# Redesigning a nanobody against ribosomal protein bS20

The target was small ribosomal subunit protein bS20 from Candidatus Dojkabacteria.

Target sequence: MANTTSAKKAVRVSERRRSVNTRVSNSFKQARKAVTDAISAGDVKTAKSSLPKAYSQIDMAAKKGVIHKNTASRYKSRLSAKVKSAEATA

Starting nanobody, numbered sequentially along the chain: EVKLVESGGGLVQPGGSLRLSCAASGSSQKMARMGWYRQTPGKQRDLVADIRYSGKTNYGDSVKGRFTISRDNTKNTVYLQMNSLKPEDTAVYYCYGRTFFLSDYWGQGTQVTVSS

Predicted complex (target, then binder):
């Protein structure tokens, strides 16, 4: 009885965690994509204005444990460098 | 992946004109720079002209005043108008492009021959 109830709770917790992780992962990936799509289109102004949201979503992903803190730092640094390079090349 | 497709080369008499075209295809991304280099046998490729997405141009010394580079950003296409052609302009002309992500692409080249 207790084992069956505990197993059903464990399944619900696992499914909820997976759902949250998927949403957080998609959100930061979409925010990063918005920056790189703007660069690809030659729209450096939009790329620059999109950076703060991308930083926020990358940091949220690290806070939720979806990515490691060191990975988040690397993603932010590389994204910033891409925008700077695109600006210099325009 | 970006592919550069050239057209407009050929044989022309001294003093004549040619117009080269090069379109970037295979991707919707815009090119930060596009341009033309030329090469004669036994020599390295030399800059003829390039043009930034902004329209800023840069010309090799030997072609200033005779050649005009332009681009159409909506078509991702670069043009080279070559006037007052000389036998010394005979070369293989290569289209060049650089993306905003700093990836470089080259066309296969088109022969321009200036001869009587």
């Amino acid at each position: 009885m207790a084992n069956t109830t505990s197993a059903k709770k464990a399944v619900r917790v696992s499914e909820r965690r997976r759902s949250v992780n998927t949403r957080v992962s998609n959100s930061f990936k979409q925010a990063r994509k918005a920056v790189t799509d703007a660069i690809s289109a030659g729209d450096v102004k939009t790329a620059k204005s999109s950076l703060p949201k991308a930083y926020s979503q990358i940091d949220m992903a690290a806070k939720k444990g979806v990515i490691h803190k060191n990975t988040a730092s690397r993603y932010k640094s590389r994204l910033s460098a891409k925008v700077k390079s695109a600006e210099a090349t325009a | 992946e970006v592919k550069l497709v050239e057209s407009g080369g050929g044989l022309v008499q001294p003093g004549g004109s040619l117009r080269l075209s090069c379109a970037a295809s295979g991707s919707s991304q815009k090119m930060a720079r596009m341009g033309w280099y030329r090469q004669t046998p036994g020599k390295q490729r030399d800059l003829v002209a390039d043009i930034r997405y902004s329209g800023k141009t840069n010309y090799g010394d030997s072609v200033k005043g005779r050649f005009t580079i332009s681009r159409d950003n909506t078509k991702n296409t670069v043009y080279l108008q070559m006037n007052s052609l000389k036998p010394e302009d005979t070369a293989v002309y290569y289209c060049y492009g650089r993306t905003f992500f700093l990836s470089d692409y080259w066309g296969q080249g088109t022969q321009v021959t200036v001869s009587s």

Every structure and binding outcome here was computed, and none was measured in an experiment.

## Trial 1: F101H

With F101H in CDR3, the nanobody was expected to be a stronger binder. Phe101 had rested against the target's Thr36, Ile39, Ser40 and Lys82. Histidine kept all but Lys82 and added hydrogen bonds to Ser40 and the Thr36 backbone. A ring with polar nitrogens seemed to suit this partly polar helix surface, even though the binder's Gln29 and Ser54 lost contacts. This design became the current lead.

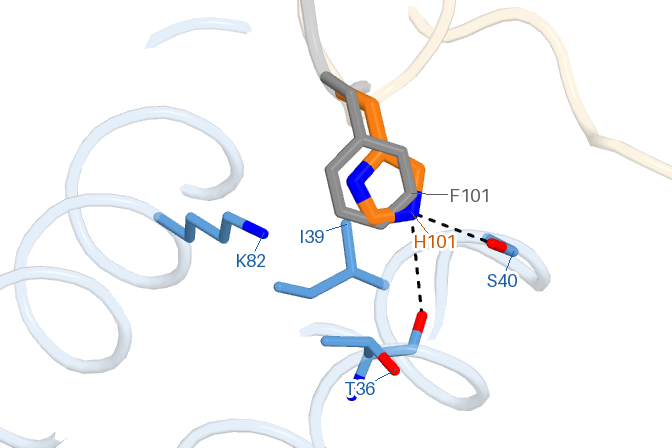
F101H beside target Thr36, Ile39, Ser40 and Lys82, with the old side chain gray, the new one orange and target residues blue. These views use one predicted model apiece and draw its polar contacts as dashes; a bond that most other predictions lack is treated as absent in the text.

## Trial 2: H101R

The H101R variant was expected to be a much weaker binder, and it had no reliable docked position. Arginine can donate hydrogen bonds, but its long, charged side chain probably could not reproduce the histidine's close fit against target Thr36 and Ser40.

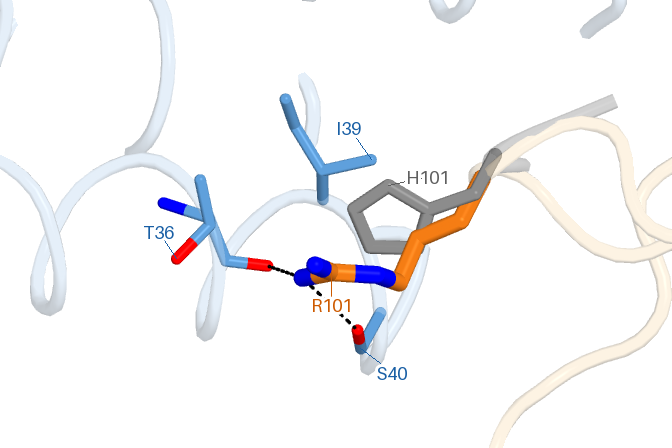
H101R with target Thr36, Ile39 and Ser40.

## Trial 3: A32S, R33F, R98K

Combining A32S and R33F in CDR1 with R98K in CDR3 gave what was expected to be a weaker binder. Ser32 touched target Thr89 as alanine had, but Phe33 and Lys98 lost the arginines' faint contacts in that area. The binder's Leu102 also left Thr89, while its Arg52 and Ser54 gained hydrogen bonds to the target backbone. No single swap could be blamed, and none was kept.

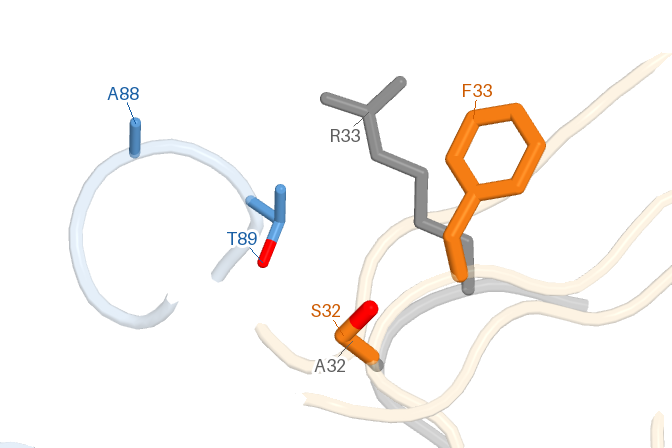
A32S and R33F near target Ala88 and Thr89.

## Trial 4: H101L

A much weaker binder was expected from H101L. Leucine touched only target Ile39, giving up the histidine's packing and hydrogen bonds at Thr36 and Ser40. New bonds from the binder's Arg52 and Ser54 did not compensate. Hydrophobic bulk alone was apparently not enough at position 101.

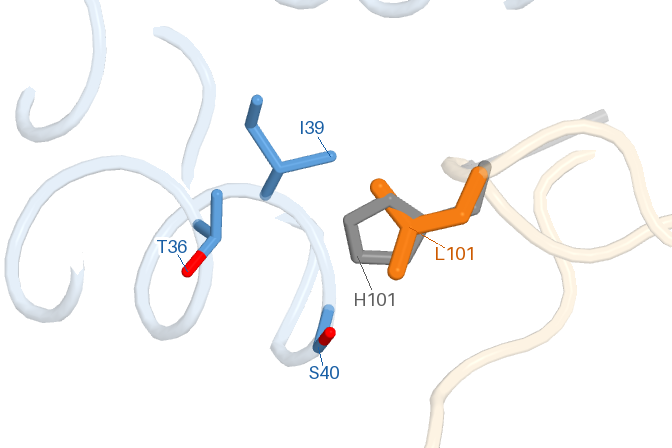
H101L with target Thr36, Ile39 and Ser40.

## Trial 5: F100Y, L102T

The CDR3 pair F100Y and L102T was expected to make a stronger binder. Tyr100 kept the phenylalanine's contacts with target Ile39, Gly42, Val44 and Ala90, but not Ala86. The smaller Thr102 stayed on target Ser85 and released Thr89.

The gains came elsewhere: the binder's Arg33 settled against Thr89 and hydrogen-bonded to the Ala88 backbone, while its Arg52 bonded to the Ala90 backbone. Arginine suits the end of a helix, where backbone carbonyls lack their usual partners. Both swaps entered the current lead.

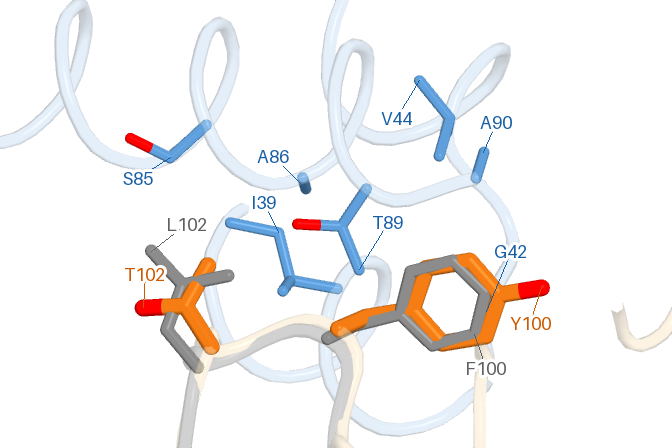
F100Y and L102T among target Ile39, Gly42, Val44, Ser85, Ala86, Thr89 and Ala90.

## Trial 6: Q29L, R33H, R98L

Together, Q29L, R33H and R98L were expected to yield a much weaker binder, with no dependable placement on the target. Gln29 had only grazed target Ser40, but Arg33 had bonded to the backbone of Ala88 and Thr89, and Arg98 had leaned on Thr89. Losing the arginines' reach was a plausible cause, though the swaps were not separated.

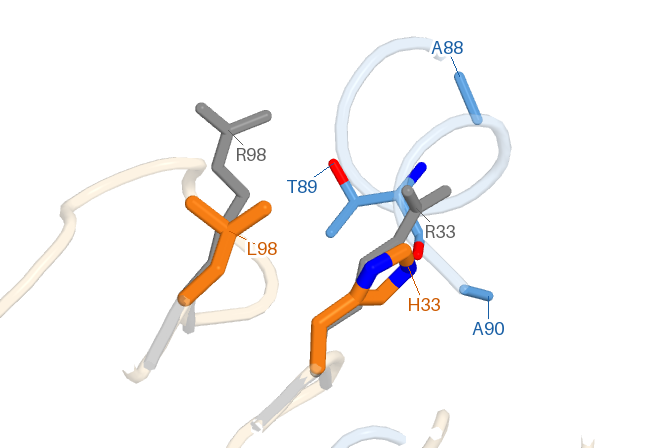
R33H and R98L, overlaid on the earlier pose, near target Ala88, Thr89 and Ala90.

## Trial 7: T102L

Restoring leucine with T102L was expected to make the nanobody a much weaker binder. Leu102 kept target Ser85 and regained Thr89, but the binder's Arg33 lost both its packing on Thr89 and its backbone hydrogen bonds. Threonine therefore mattered when Tyr100 was present, perhaps because its smaller size let Arg33 reach the helix end.

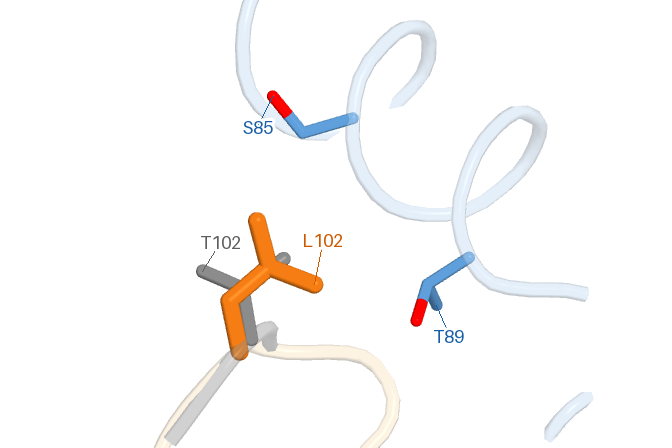
T102L beside target Ser85 and Thr89.

## Trial 8: Y100W

Y100W left a design expected to be a much weaker binder, and its docking was uncertain. Tyr100 had fitted among target Ile39, Gly42, Val44 and Ala90. This nonpolar patch had accepted the single ring of phenylalanine or tyrosine, so tryptophan's fused rings may have been too broad.

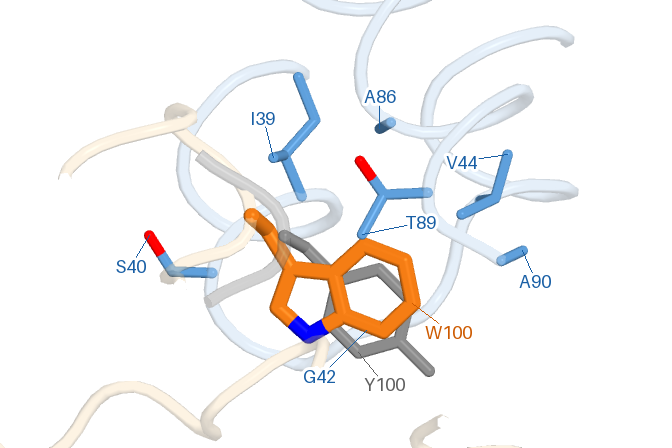
Y100W with target Ile39, Gly42, Val44, Ala90 and their neighbors.

## Trial 9: R98N

After R98N, the expectation was a much weaker binder, and no convincing complex emerged. Arg98 had simply lain against target Thr89, a modest contact that hardly explained so large an effect. Asparagine may have lacked the necessary length or charge, or altered the shape of CDR3.

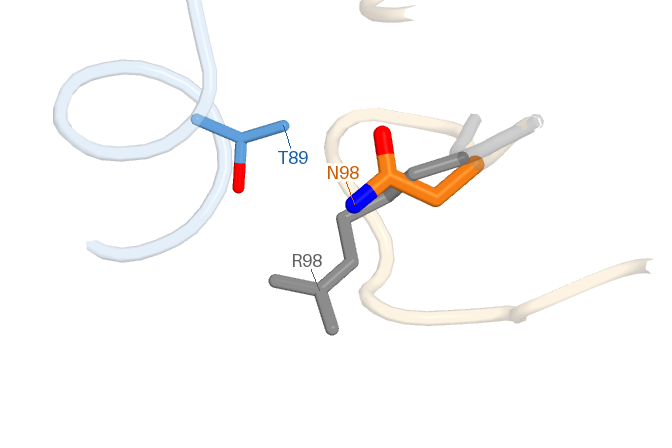
R98N, overlaid on the earlier pose, near target Thr89.

## Trial 10: R33D, T99H

The variant carrying R33D and T99H was expected to be a much weaker binder and could not be placed reliably. Aspartate cannot donate the hydrogen bonds that Arg33 had made to the backbone of target Ala88 and Thr89. Thr99, in CDR3, had only brushed Thr89, but either swap could have been responsible.

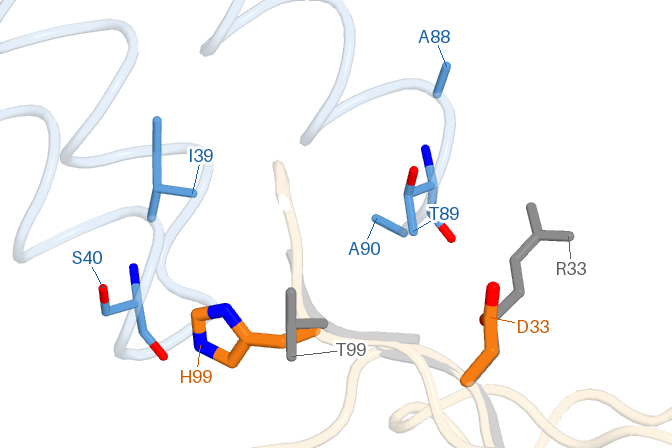
R33D and T99H, overlaid on the earlier pose, with target Ile39, Ser40, Ala88, Thr89 and Ala90.

## Trial 11: R33Y, Y100L

Pairing R33Y with Y100L produced a design expected to be a much weaker binder, docked in a different pose. Tyr33 lay against target Ser85 and Ala88 without the arginine's hydrogen bonds, and Leu100 made no lasting contact. Removing both anchors probably left too little to hold the original orientation.

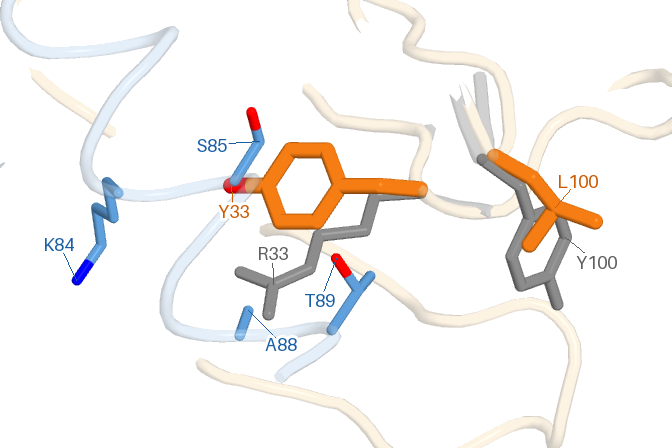
R33Y and Y100L, with the old binder overlaid on the new pose, near target Lys84, Ser85, Ala88 and Thr89.

## Trial 12: R33S, Y100H

R33S with Y100H was expected to give a much weaker binder, and its binding mode was unresolved. Serine was probably too short to reach the target backbone as Arg33 had. Histidine offered a smaller, more polar ring to the nonpolar patch at target Ile39 and Val44, though its own effect was not isolated.

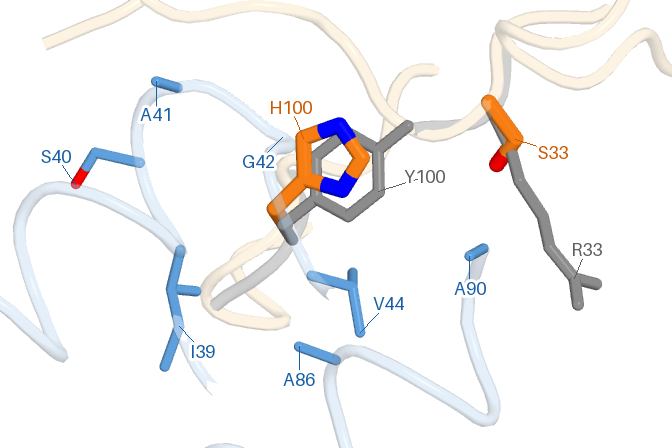
Y100H and R33S, overlaid on the earlier pose, with target Ile39, Gly42, Val44, Ala90 and nearby residues.

## Trial 13: T99H

On its own, T99H was expected to make a much weaker binder, with no trustworthy pose. Thr99's marginal contact with target Thr89 did not explain this, although the residue may have helped shape CDR3. Since this swap sufficed, trial 10 said little about Asp33 itself.

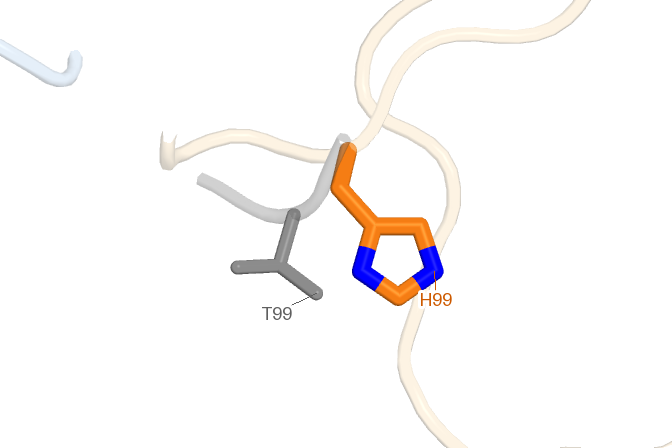
T99H, with no target residue close enough to be drawn.

## Trial 14: R52Y

The CDR2 swap R52Y led to what was expected to be a much weaker binder, without a settled position on the target. Arg52 had hydrogen-bonded to the backbone of Ala90, the last residue of the target sequence. A rigid, uncharged tyrosine probably could not replace that flexible, charged donor.

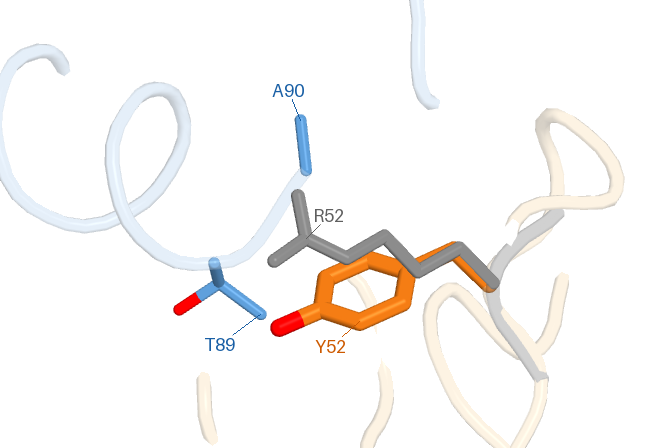
R52Y, overlaid on the earlier pose, beside target Thr89 and Ala90.

## Trial 15: A32P, R52K, Y100G

A much weaker binder was expected when A32P, R52K and Y100G were combined, and no credible complex resulted. Proline could have strained CDR1 where Ala32 met target Thr89, and lysine might have missed the Ala90 backbone. Glycine removed the ring that had covered target Ile39 and Val44. Their separate effects remained unknown.

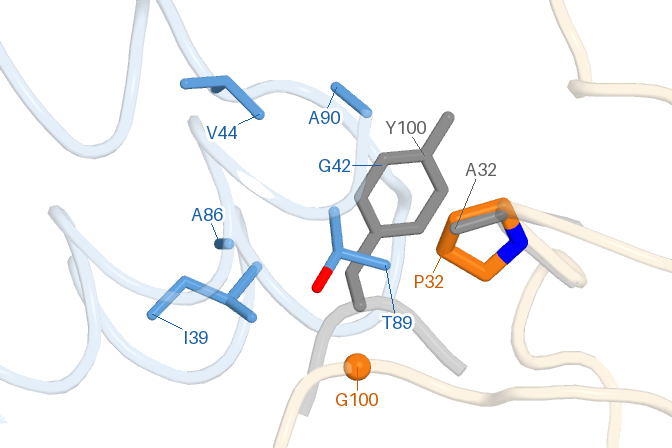
Y100G and A32P, overlaid on the earlier pose, with target Ile39, Gly42, Val44, Ala86, Thr89 and Ala90.

## Trial 16: R52F, T99I, Y100Q

With R52F, T99I and Y100Q, the design was expected to be a much weaker binder, and its placement was unreliable. Phenylalanine's side chain could not replace Arg52's hydrogen bond to target Ala90, and glutamine offered a polar group to the patch Tyr100 had covered. Any contribution from Ile99 was obscured.

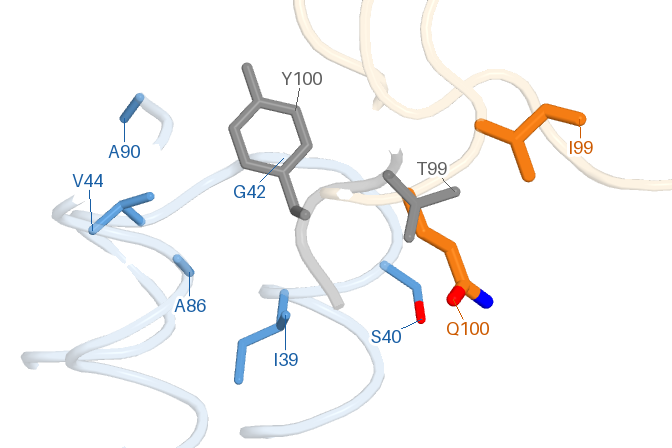
Y100Q and T99I with target Ile39, Ser40, Gly42, Val44, Ala86 and Ala90.

## Trial 17: R52K, Y100V

R52K and Y100V together were expected to form a much weaker binder, again lacking a well-defined pose. Valine was nonpolar but probably too short to span target Ile39, Val44 and Ala90 as tyrosine had. Lysine preserved Arg52's charge, but whether it was tolerable alone could not be judged.

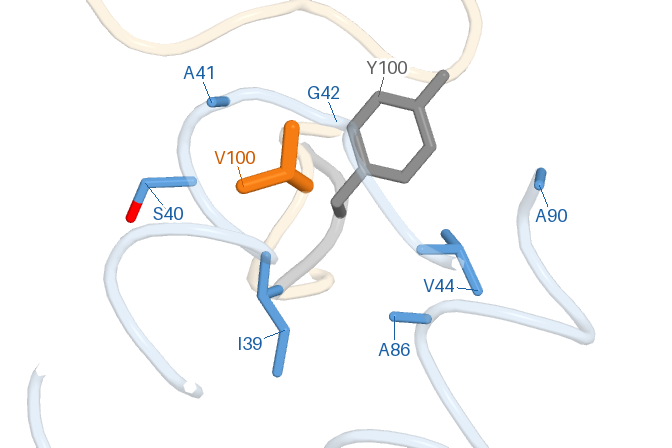
Y100V, overlaid on the earlier pose, with target Ile39, Gly42, Val44, Ala90 and surrounding residues.

## Trial 18: K30R, H101E

Introducing K30R in CDR1 alongside H101E was expected to leave a much weaker binder. Glu101 still touched and hydrogen-bonded to target Ser40, but lost the histidine's backbone bonds and its packing on Thr36 and Ile39. Arg30 retained target Ala41 while losing the lysine's Gly42 contact and main-chain bond to Ser40. Earlier results at position 101 made glutamate the likelier cause.

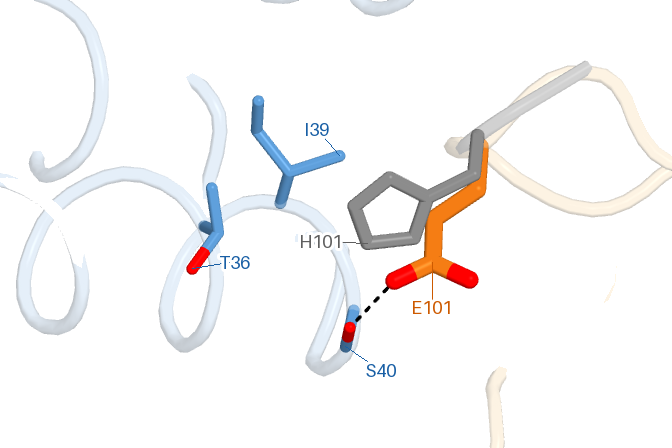
H101E beside target Thr36, Ile39 and Ser40.

## Trial 19: K30R, M31I, R98K

The combination of K30R, M31I and R98K was expected to be a stronger binder. With His101 present, Arg30 kept the main-chain bond to target Ser40 and the packing on Ala41 and Gly42, and added a hydrogen bond to the Ala41 backbone. Ile31, like methionine, made no persistent target contact, and Lys98 rested on Thr89 as arginine had. The new bond offered a plausible explanation, but no swap was isolated. All three were kept.

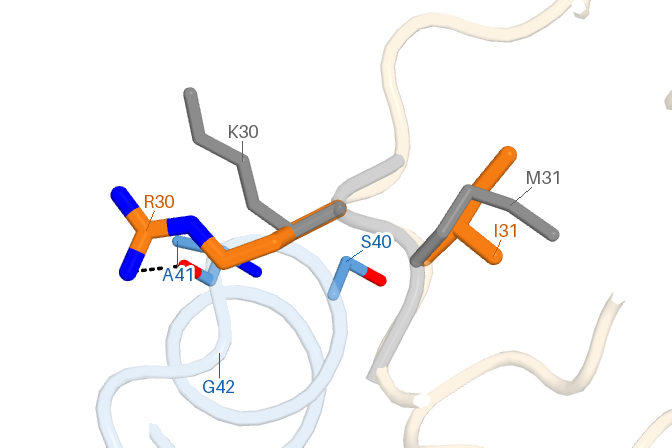
K30R and M31I near target Ser40, Ala41 and Gly42.

## What this target wants from a binder

The design from trial 19 was the best overall, carrying K30R, M31I, R98K, F100Y, F101H and L102T. It had a confidently modelled interface and was expected to be a much stronger binder than the starting nanobody.

Final sequence: EVKLVESGGGLVQPGGSLRLSCAASGSSQRIARMGWYRQTPGKQRDLVADIRYSGKTNYGDSVKGRFTISRDNTKNTVYLQMNSLKPEDTAVYYCYGKTYHTSDYWGQGTQVTVSS

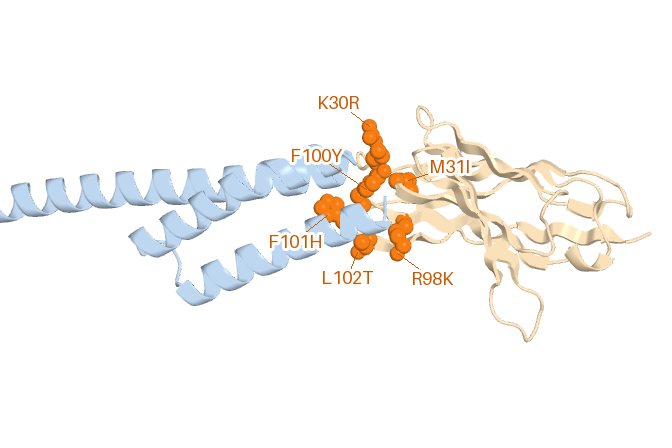
The final complex, with the target pale blue, the binder pale orange and side chains that differ from the start as orange spheres.

Around target Thr36 to Val44, the predictions favored two neighboring CDR3 rings. Histidine at 101 combined packing with hydrogen bonding at Thr36 and Ser40, while tyrosine at 100 covered Ile39, Gly42, Val44 and Ala90. Beside them, lysine or arginine at binder position 30 lay along Ser40 to Gly42.

At target Ala88 to Ala90, the predictions favored long hydrogen-bond donors directed at the backbone, supplied by the binder's Arg33 and Arg52. They also favored arginine or lysine at 98 against Thr89, and a small threonine at 102 against Ser85.

The single swaps they disfavored were arginine or leucine at 101, tryptophan at 100, leucine at 102 alongside Tyr100, asparagine at 98, histidine at 99 and tyrosine at 52. Replacing Arg33, shrinking Tyr100 or placing glutamate at 101 also accompanied weaker predicted binding, though only in combination with other swaps.